# Side-chain substitutions in a minibinder against a halobacterial RNase H domain

The target was an RNase H type-1 domain-containing protein from Halobacteria, and the sequence used may represent one domain of it. Its site spanned helices, strands and loops, combining small or hydrophobic side chains with many charged ones.

Target sequence: MTPSALGTSLVLSFDGSVRYGPANATPTGAGVGYVVSEGEPLVVGSWAPAAFVSSTHVEYRALVAGARAVAALAEHRDVASLHVRGDAAAVVDAVDPARAGEAGDEVTRRRVAEVRDLFAPIPEVTYRTVSRGRNERAHELARRPHEAGRPE

Starting 66-residue minibinder: DLSFDEELERLLREFREFYERNPGDDDAARKFLLKLFKKFAKKFGLNEEQYLVVHDELFRFYDDVV

Here is the predicted structure of the unmutated complex.
């Protein structure tokens, strides 16, 4: 009767964040955040990657991490659909088959290929670029590693 | 028999040795790590929550190595 009774509908939200020191000249760290939810959060991720080359690469790291979490969850649940959200349009467009152009460097191509491989078993995958204000949970998670050790 | 933590350490050593023998082949490294993880998960009977936690930890390690 209802499609939701036959499988789970998931939302993946992701964000990558780079922190800069005084004068915005030197990056001091990066953070990765993602949330996989079914109305409520099921899996969240938040950590500081050991190395990064740009804010765009940190965004890809966040997306790949979230995609791996979705794929791992899909081994335990019947995932009928996935909606992917992020505020980095270049990254969202790159992994969205309907909007993808030729990817840039080889690292980017490998990350896009991994995301698509991870999502391949899911019957319906949709993508949407959203404003930062509509991505607050993922953004908070991405910033959390920058603020580790500080009292709230 | 090795403990959970000791088996995890062994898994990571096997992965690192594999990557050292096959540098630059990220797809092969990722698939190998996933194979090792699935064997580990079956051996210890990981439930969904444990599976997701260990999976996340291993692939964070993968990203730092590869």
């Amino acid at each position: 009767m209802t499609p939701s009774a036959l499988g789970t509908s998931l939302v993946l939200s992701f964000d990558g964040s780079v922190r800069y020191g005084p004068a915005n000249a030197t990056p001091t760290g990066a953070g990765v955040g993602y949330v996989v939810s079914e109305g409520e959060p099921l899996v969240v991720g938040s950590w500081a990657p050991a190395a990064f080359v740009s804010s765009t690469h940190v965004e890809y790291r966040a997306l790949v991490a979230g995609a791996r979490a979705v794929a791992a969850l899909a081994e335990h649940r019947d995932v009928a659909s996935l909606h992917v959200r992020g505020d980095a349009a270049a990254v969202v467009d790159a992994v969205d088959p309907a909007r993808a152009g030729e990817a840039g460097d080889e690292v980017t191509r490998r990350r896009v290929a991994e995301v698509r491989d991870l999502f391949a078993p899911i019957p319906e995958v949709t993508y949407r670029t959203v404003s930062r204000g509509r991505n607050e949970r993922a953004h908070e998670l991405a910033r959390r590693p920058h603020e580790a050790g500080r009292p709230e | 028999d090795l403990s959970f933590d000791e088996e995890l350490e062994r898994l990571l050593r096997e992965f690192r040795e594999f990557y050292e023998r096959n540098p630059g082949d990220d797809d092969a490294a990722r698939k190998f790590l996933l194979k090792l993880f699935k064997k580990f998960a079956k051996k210890f009977g990981l439930n969904e929550e444990q599976y997701l936690v260990v999976h996340d930890e291993l692939f964070r390690f993968y990203d730092d190595v590869v």

The binder's third helix lay along target residues including Tyr34, Trp47, Arg61, Arg68, Ala72 and Leu73, while its second helix met Glu75, Arg110, Glu114 and Asp117. All structures were computed, and every verdict on binding was a prediction from a modelled interface score, not a measurement. A script made each candidate by substituting binder residues in the baseline, the best design up to that point.

## 1. Asp63Glu

Asp63Glu scored far below the starting design. The binder's Asp63 had formed salt bridges with the target's Arg61 and Arg68, but the glutamate candidate could not be placed confidently on the target. Since the charge was preserved, the extra methylene may have carried the carboxylate out of register with the arginines.

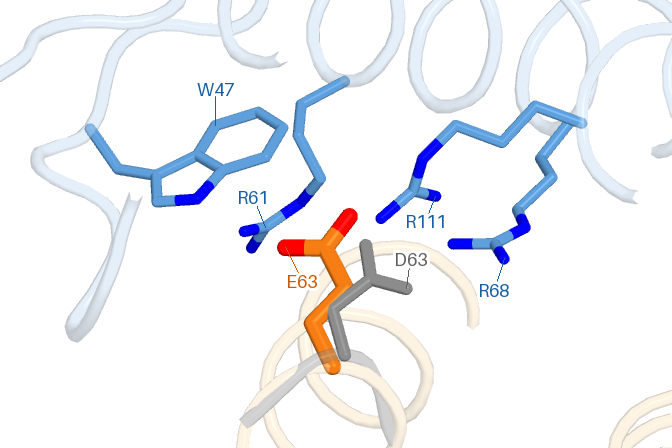
Asp63Glu overlaid on the earlier pose near target Trp47, Arg61, Arg68 and Arg111, with the old side chain gray, the new one orange and target residues blue. Dashes in these pictures mark polar contacts in a single prediction; the text goes by what most predictions agree on, which may be fewer bonds.

## 2. Phe59Asp

With Phe59Asp, the design ranked far lower than the baseline. Phe59 had rested against the target's Arg68, and no reliable pose emerged without it. Although aspartate can pair with arginine, this position appeared to need the broad nonpolar surface of a ring.

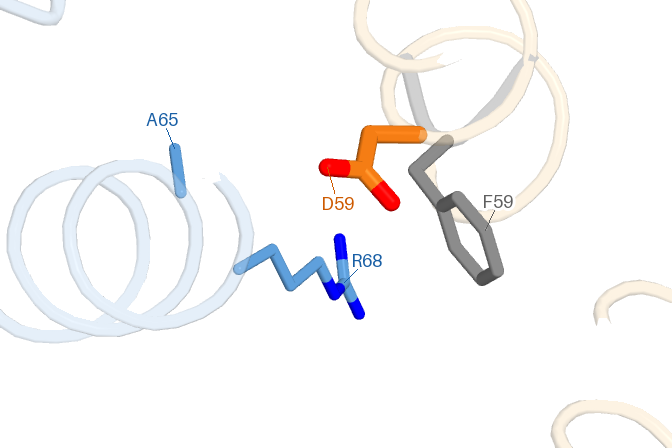
Phe59Asp overlaid on the earlier pose beside target Ala65 and Arg68.

## 3. Leu52Ile + Asp63Leu

The pair Leu52Ile + Asp63Leu scored far lower, leaving the binding mode uncertain. Leu52 had covered the target's Ala72 and Leu73, and Asp63 had paired with two arginines. Isoleucine branches closer to the helix backbone and leucine cannot form salt bridges, so either substitution could have been responsible.

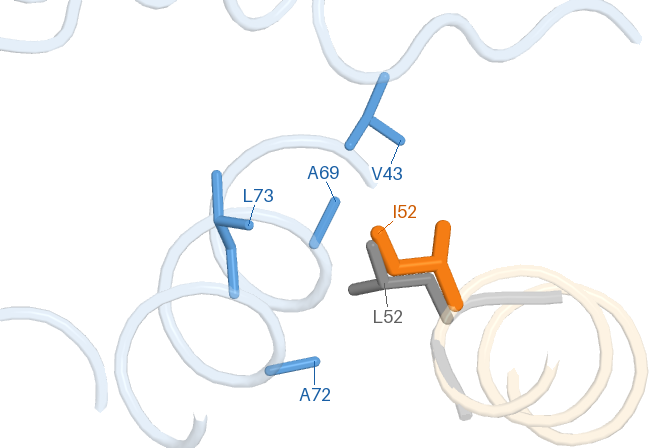
Leu52Ile overlaid on the earlier pose among target Val43, Ala69, Ala72 and Leu73.

## 4. Glu48Gln

Glu48Gln ranked lower than the baseline. Glu48 had lain against the target's Leu73 and His76 and formed a salt bridge with Arg77, whereas the neutral amide only grazed all three. The binder's Tyr51 also lost contact with target Ala72. Glutamine apparently gave up the charge pair without offering packing in return.

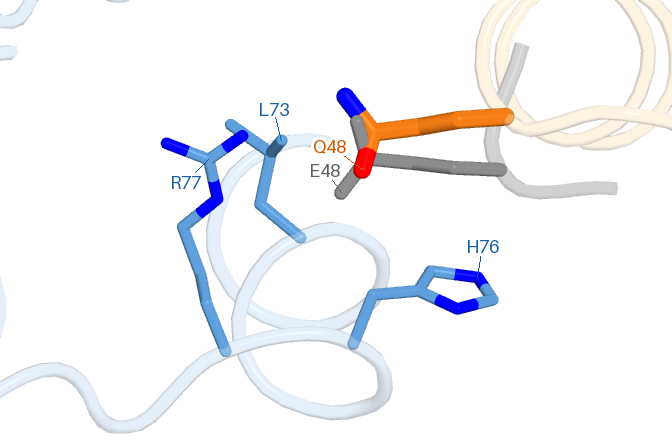
Glu48Gln with target Leu73, His76 and Arg77.

## 5. Glu48Leu

Glu48Leu scored about level with the baseline, which was retained. Leucine kept the packing on target Leu73 and His76 but not the salt bridge to Arg77. Elsewhere, binder Arg30 lost its bridge to Asp117, and Tyr51 its packing on Ala72 and Glu75. Hydrophobic contact at position 48 plausibly offset these losses.

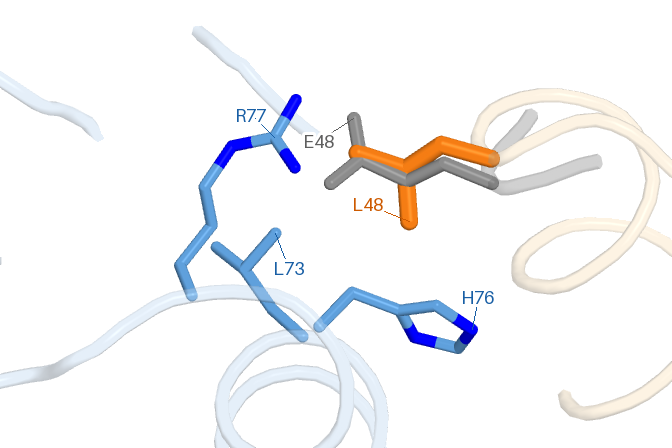
Leucine in place of Glu48, beside target Leu73, His76 and Arg77.

## 6. Tyr62Phe

The Tyr62Phe candidate ranked far below the baseline. Tyr62 had leaned on the target's Arg68, and removing only its hydroxyl left no dependable pose. That hydroxyl had no identified hydrogen bond to the target, so the contacts did not explain the size of the drop.

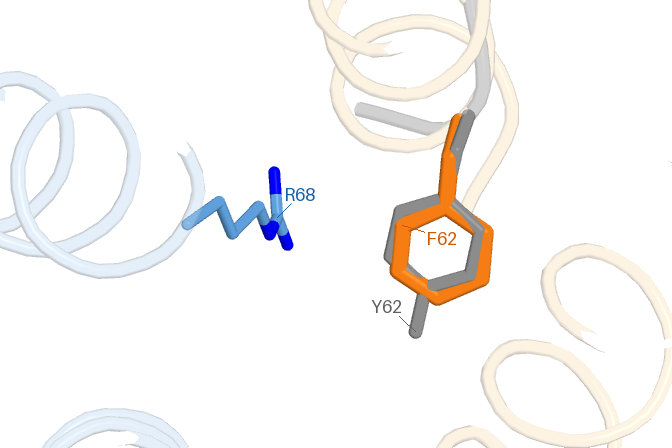
Tyr62Phe overlaid on the earlier pose next to target Arg68.

## 7. Arg30Lys + Arg60Gln

Arg30Lys + Arg60Gln scored far below the baseline. Arg30 had formed salt bridges with the target's Glu114 and Asp117, and Arg60 had lain against Trp47. Lysine spans two carboxylates less readily, and glutamine offers an indole less surface. With both substitutions present and the pose unresolved, their effects could not be separated.

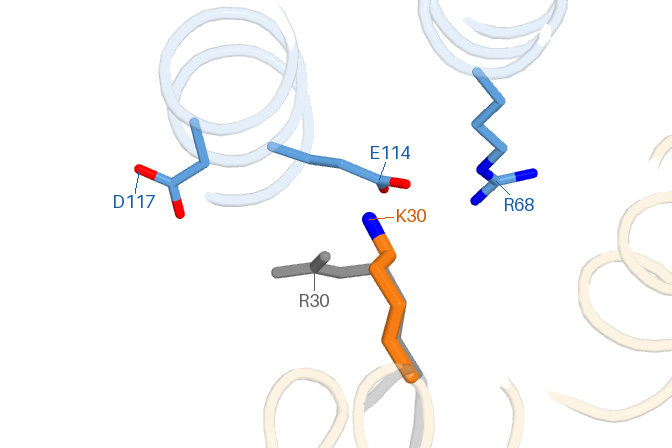
Arg30Lys overlaid on the earlier pose with target Arg68, Glu114 and Asp117.

## 8. Asp26Tyr

Asp26Tyr scored above the baseline and replaced it. Aspartate had both touched the target's Arg110 and formed a salt bridge with it, while tyrosine kept only the packing. An aromatic ring can cover much of an arginine side chain, which may have been worth more than the charge pair.

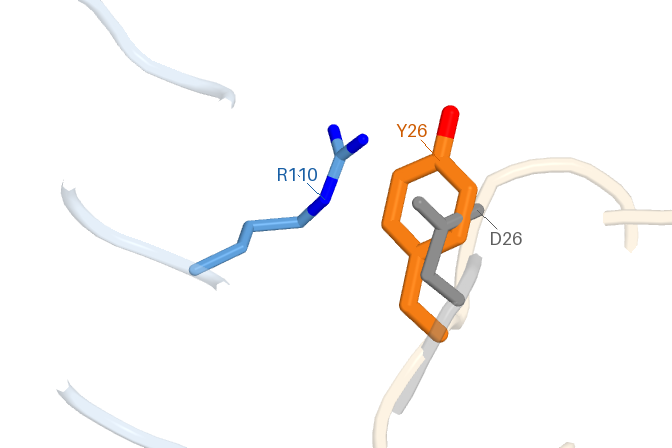
Asp26Tyr beside target Arg110.

## 9. Glu48Tyr

Glu48Tyr ranked far lower than the baseline, which now carried Tyr26. The ring contacted the target's Leu73, His76 and Arg77, but the salt bridge was gone and binder Tyr51 again left Ala72. The same losses had been tolerated with leucine, suggesting that the bulkier ring fitted poorly.

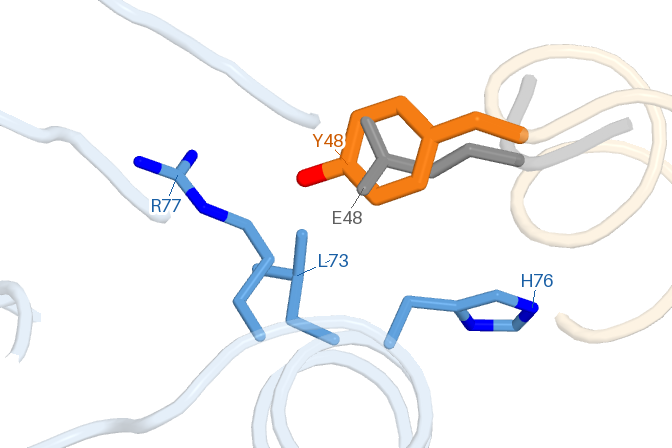
Tyrosine in place of Glu48, with target Leu73, His76 and Arg77.

## 10. Tyr62Arg

A far lower score followed Tyr62Arg, and the model could not settle on a pose. The substitution put a positive charge where a ring had met the target's Arg68. Repulsion was plausible, but could not be the whole account of this position, because neutral phenylalanine had also scored far lower.

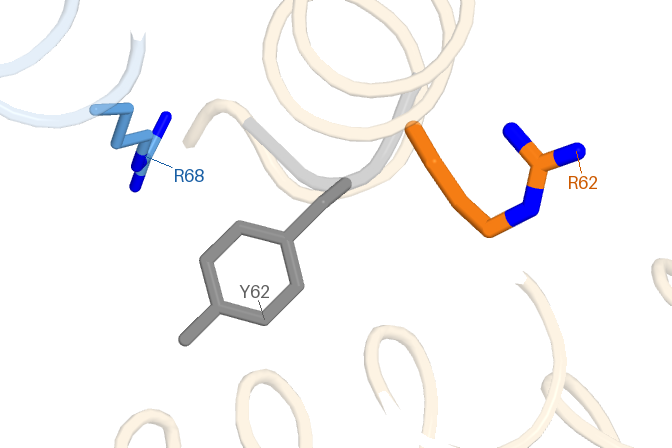
Tyr62Arg overlaid on the earlier pose next to target Arg68.

## 11. Glu48Ser

Glu48Ser also scored far below the baseline. Serine made no lasting contact with the target, apparently being too short to reach Leu73, His76 or Arg77. Binder Tyr51 lost Ala72, as it had with every substitution at position 48, so that loss could not explain their differing ranks.

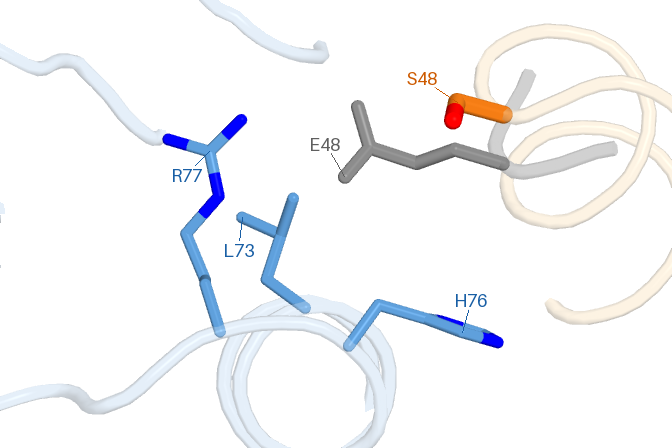
Serine in place of Glu48, near target Leu73, His76 and Arg77.

## 12. Lys38Arg

Lys38Arg ranked higher and joined Tyr26 in the baseline. Both lysine and arginine formed a salt bridge with the target's Glu75, so the contacts alone did not account for the gain. The longer reach and planar guanidinium of arginine may have engaged the carboxylate more favorably.

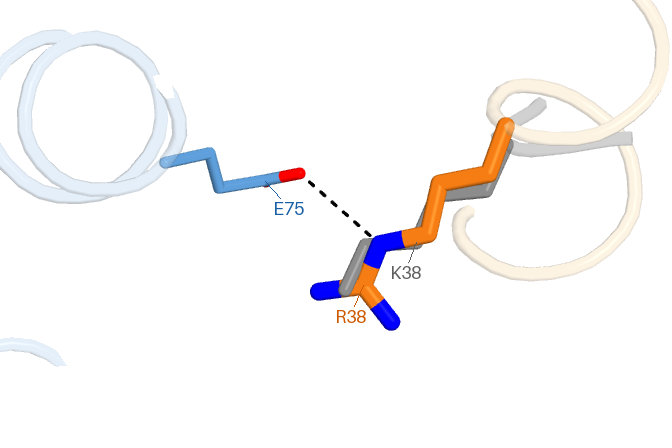
Lys38Arg with target Glu75.

## 13. Tyr26Pro + Arg60Gln

Together, Tyr26Pro + Arg60Gln scored far below the baseline and yielded no trustworthy pose. The original side chains had packed against the target's Arg110 and Trp47, respectively. Proline removed the aromatic ring and could have disturbed the second helix, but Arg60Gln had appeared in another low-ranking pair, and neither substitution was tested alone.

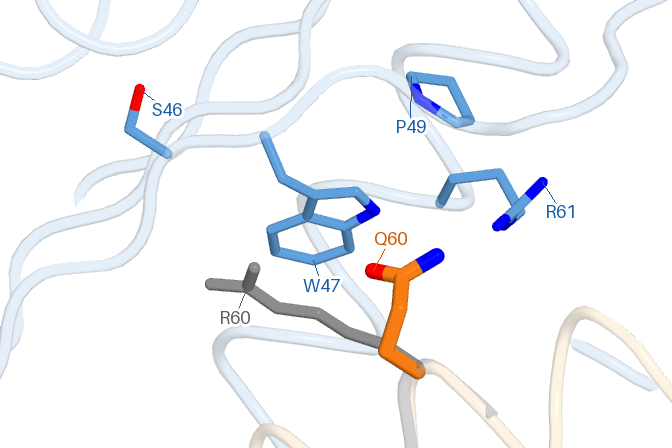
Arg60Gln overlaid on the earlier pose near target Ser46, Trp47, Pro49 and Arg61.

## 14. Tyr26Phe + Phe59Asp

The Tyr26Phe + Phe59Asp candidate ranked far lower, again with its placement uncertain. It retained a ring at the position facing target Arg110 but removed one that had covered Arg68. Phe59Asp alone had already caused a large drop, so little could be learned about phenylalanine at position 26.

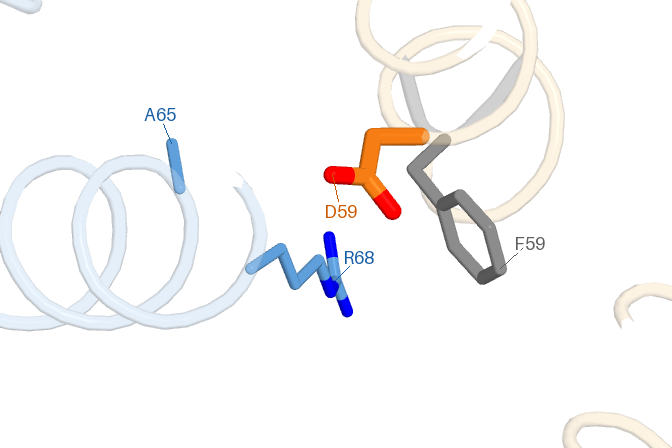
Phe59Asp overlaid on the earlier pose with target Ala65 and Arg68.

## 15. Arg30Val + Tyr62Phe

Arg30Val + Tyr62Phe scored far below the baseline. Arg30 had packed on the target's Glu114 and paired with Asp117, whereas valine merely brushed Glu114. Position 62 touched Arg68 only lightly with either ring. The binder shifted, and its Asp27 moved away from the like-charged Asp117. Losing the salt bridge probably outweighed that relief, although Tyr62Phe alone had been enough for a large drop.

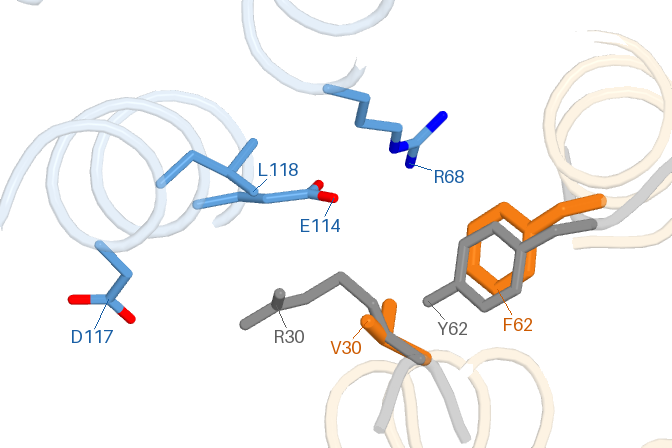
Arg30Val + Tyr62Phe with target Arg68, Glu114, Asp117 and Leu118.

## 16. Tyr51Asn + His55Asp

With Tyr51Asn + His55Asp, the design ranked far lower and had no well-defined pose. Tyr51 had covered the target's Ala72, Glu75 and His76 and hydrogen-bonded to Glu75, while His55 had lain against Arg68 and Ala72. Replacing both rings with short polar groups presumably stripped packing from around Ala72, though their separate contributions remained unknown.

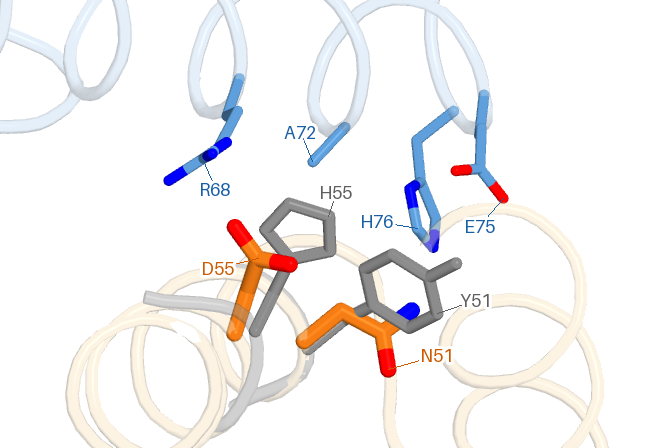
Tyr51Asn + His55Asp overlaid on the earlier pose with target Arg68, Ala72, Glu75 and His76.

## 17. Arg60Ile

Arg60Ile scored far below the baseline, and the complex could not be modelled with confidence. Arg60 had rested on the target's Trp47, where a long cationic side chain can complement the aromatic face. Hydrophobicity alone seemed insufficient, and the two candidates containing Arg60Gln were consistent with a need for arginine's length or charge.

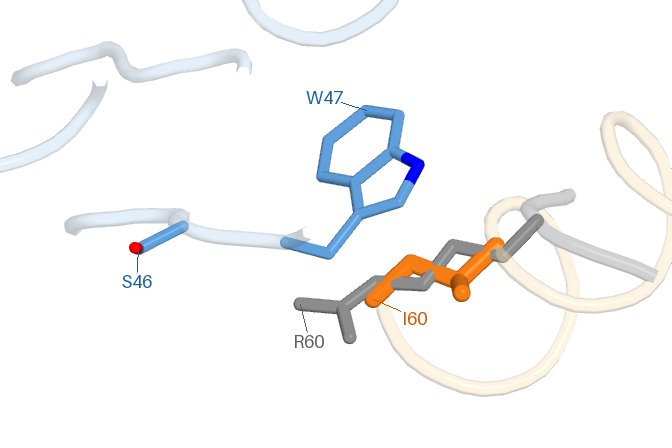
Arg60Ile overlaid on the earlier pose beside target Ser46 and Trp47.

## 18. Leu2Glu + Asp56Gln

Leu2Glu + Asp56Gln ranked higher, and both substitutions entered the baseline. Position 2, in the first helix, made no persistent target contact before or after. Gln56 kept the hydrogen bond that aspartate had made to target Tyr34, added one to the Val44 backbone, and packed against Trp47. Binder Tyr62 also regained its packing on Arg68. The longer amide, able to donate as well as accept hydrogen bonds, was the likelier source of the gain, but it was never tested alone.

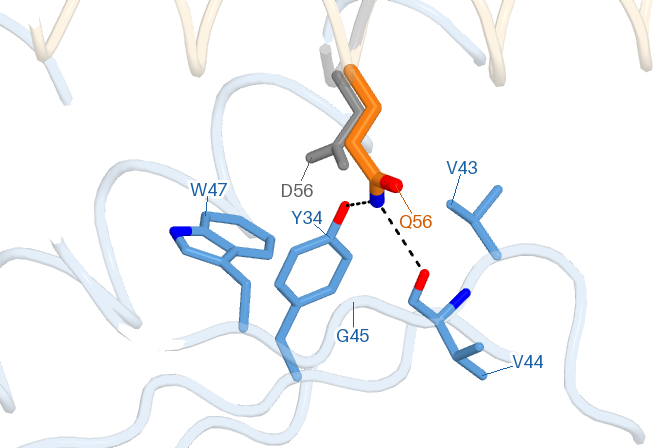
Asp56Gln among target Tyr34, Val43, Val44, Gly45 and Trp47.

## 19. Phe59Tyr

Phe59Tyr scored below the baseline and was not kept. Tyrosine still lay against the target's Arg68, but binder Glu48 lost its packing on Leu73, and Gln56 its packing on Trp47. Accommodating the hydroxyl may have unsettled the third helix along its length.

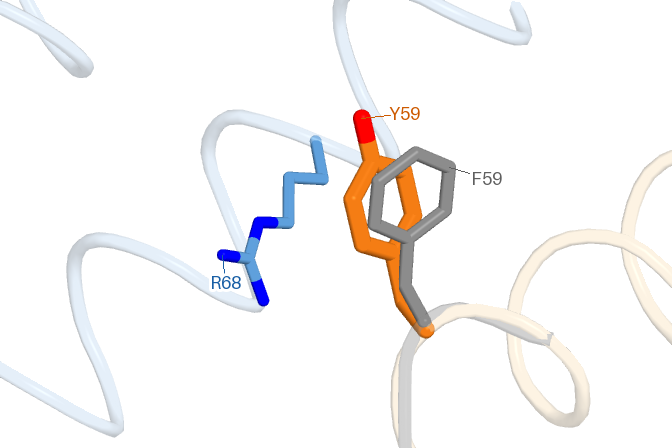
Phe59Tyr next to target Arg68.

## The resulting design and the target's preferences

The best design was candidate 18, carrying Leu2Glu + Asp26Tyr + Lys38Arg + Asp56Gln. It ranked far higher than the starting design, and its interface was predicted with confidence.

Final sequence: DESFDEELERLLREFREFYERNPGDYDAARKFLLKLFRKFAKKFGLNEEQYLVVHQELFRFYDDVV

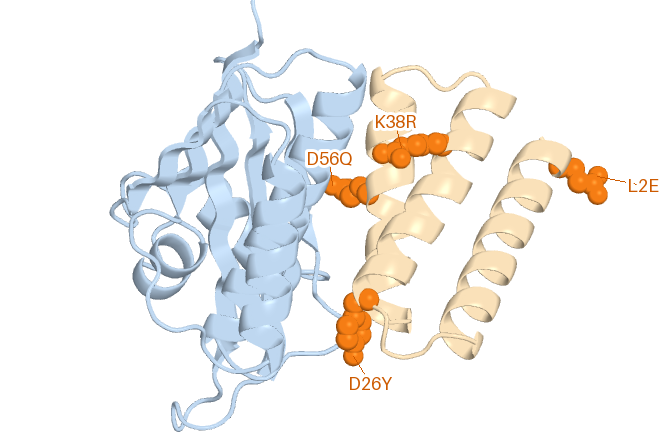
The whole final complex, with the target pale blue, the binder pale orange and side chains that differ from the start shown as orange spheres.

On the binder's third helix, the predictions favored Phe59 and Tyr62 against target Arg68, short acidic Asp63 pairing with Arg61 and Arg68, and Arg60 against Trp47. Gln56 suited the target's strands, reaching Tyr34, Trp47 and the Val44 backbone. Tyr51, Leu52 and His55 supplied packing around target Ala72, although none was varied alone. Position 48 accepted glutamate, which paired with Arg77, or leucine, which relied on packing.

On the second helix, the predictions favored Arg38 opposite target Glu75 and Tyr26 against Arg110, with which it also formed a hydrogen bond in the final model. Arg30 bridged Glu114 and Asp117, but was only ever replaced alongside another residue.

The predictions argued against aspartate at binder position 59, isoleucine at 60, arginine at 62, and glutamine, serine or tyrosine at 48. They also disfavored even conservative substitutions around target Arg68, where Asp63Glu, Tyr62Phe and, less severely, Phe59Tyr all ranked lower.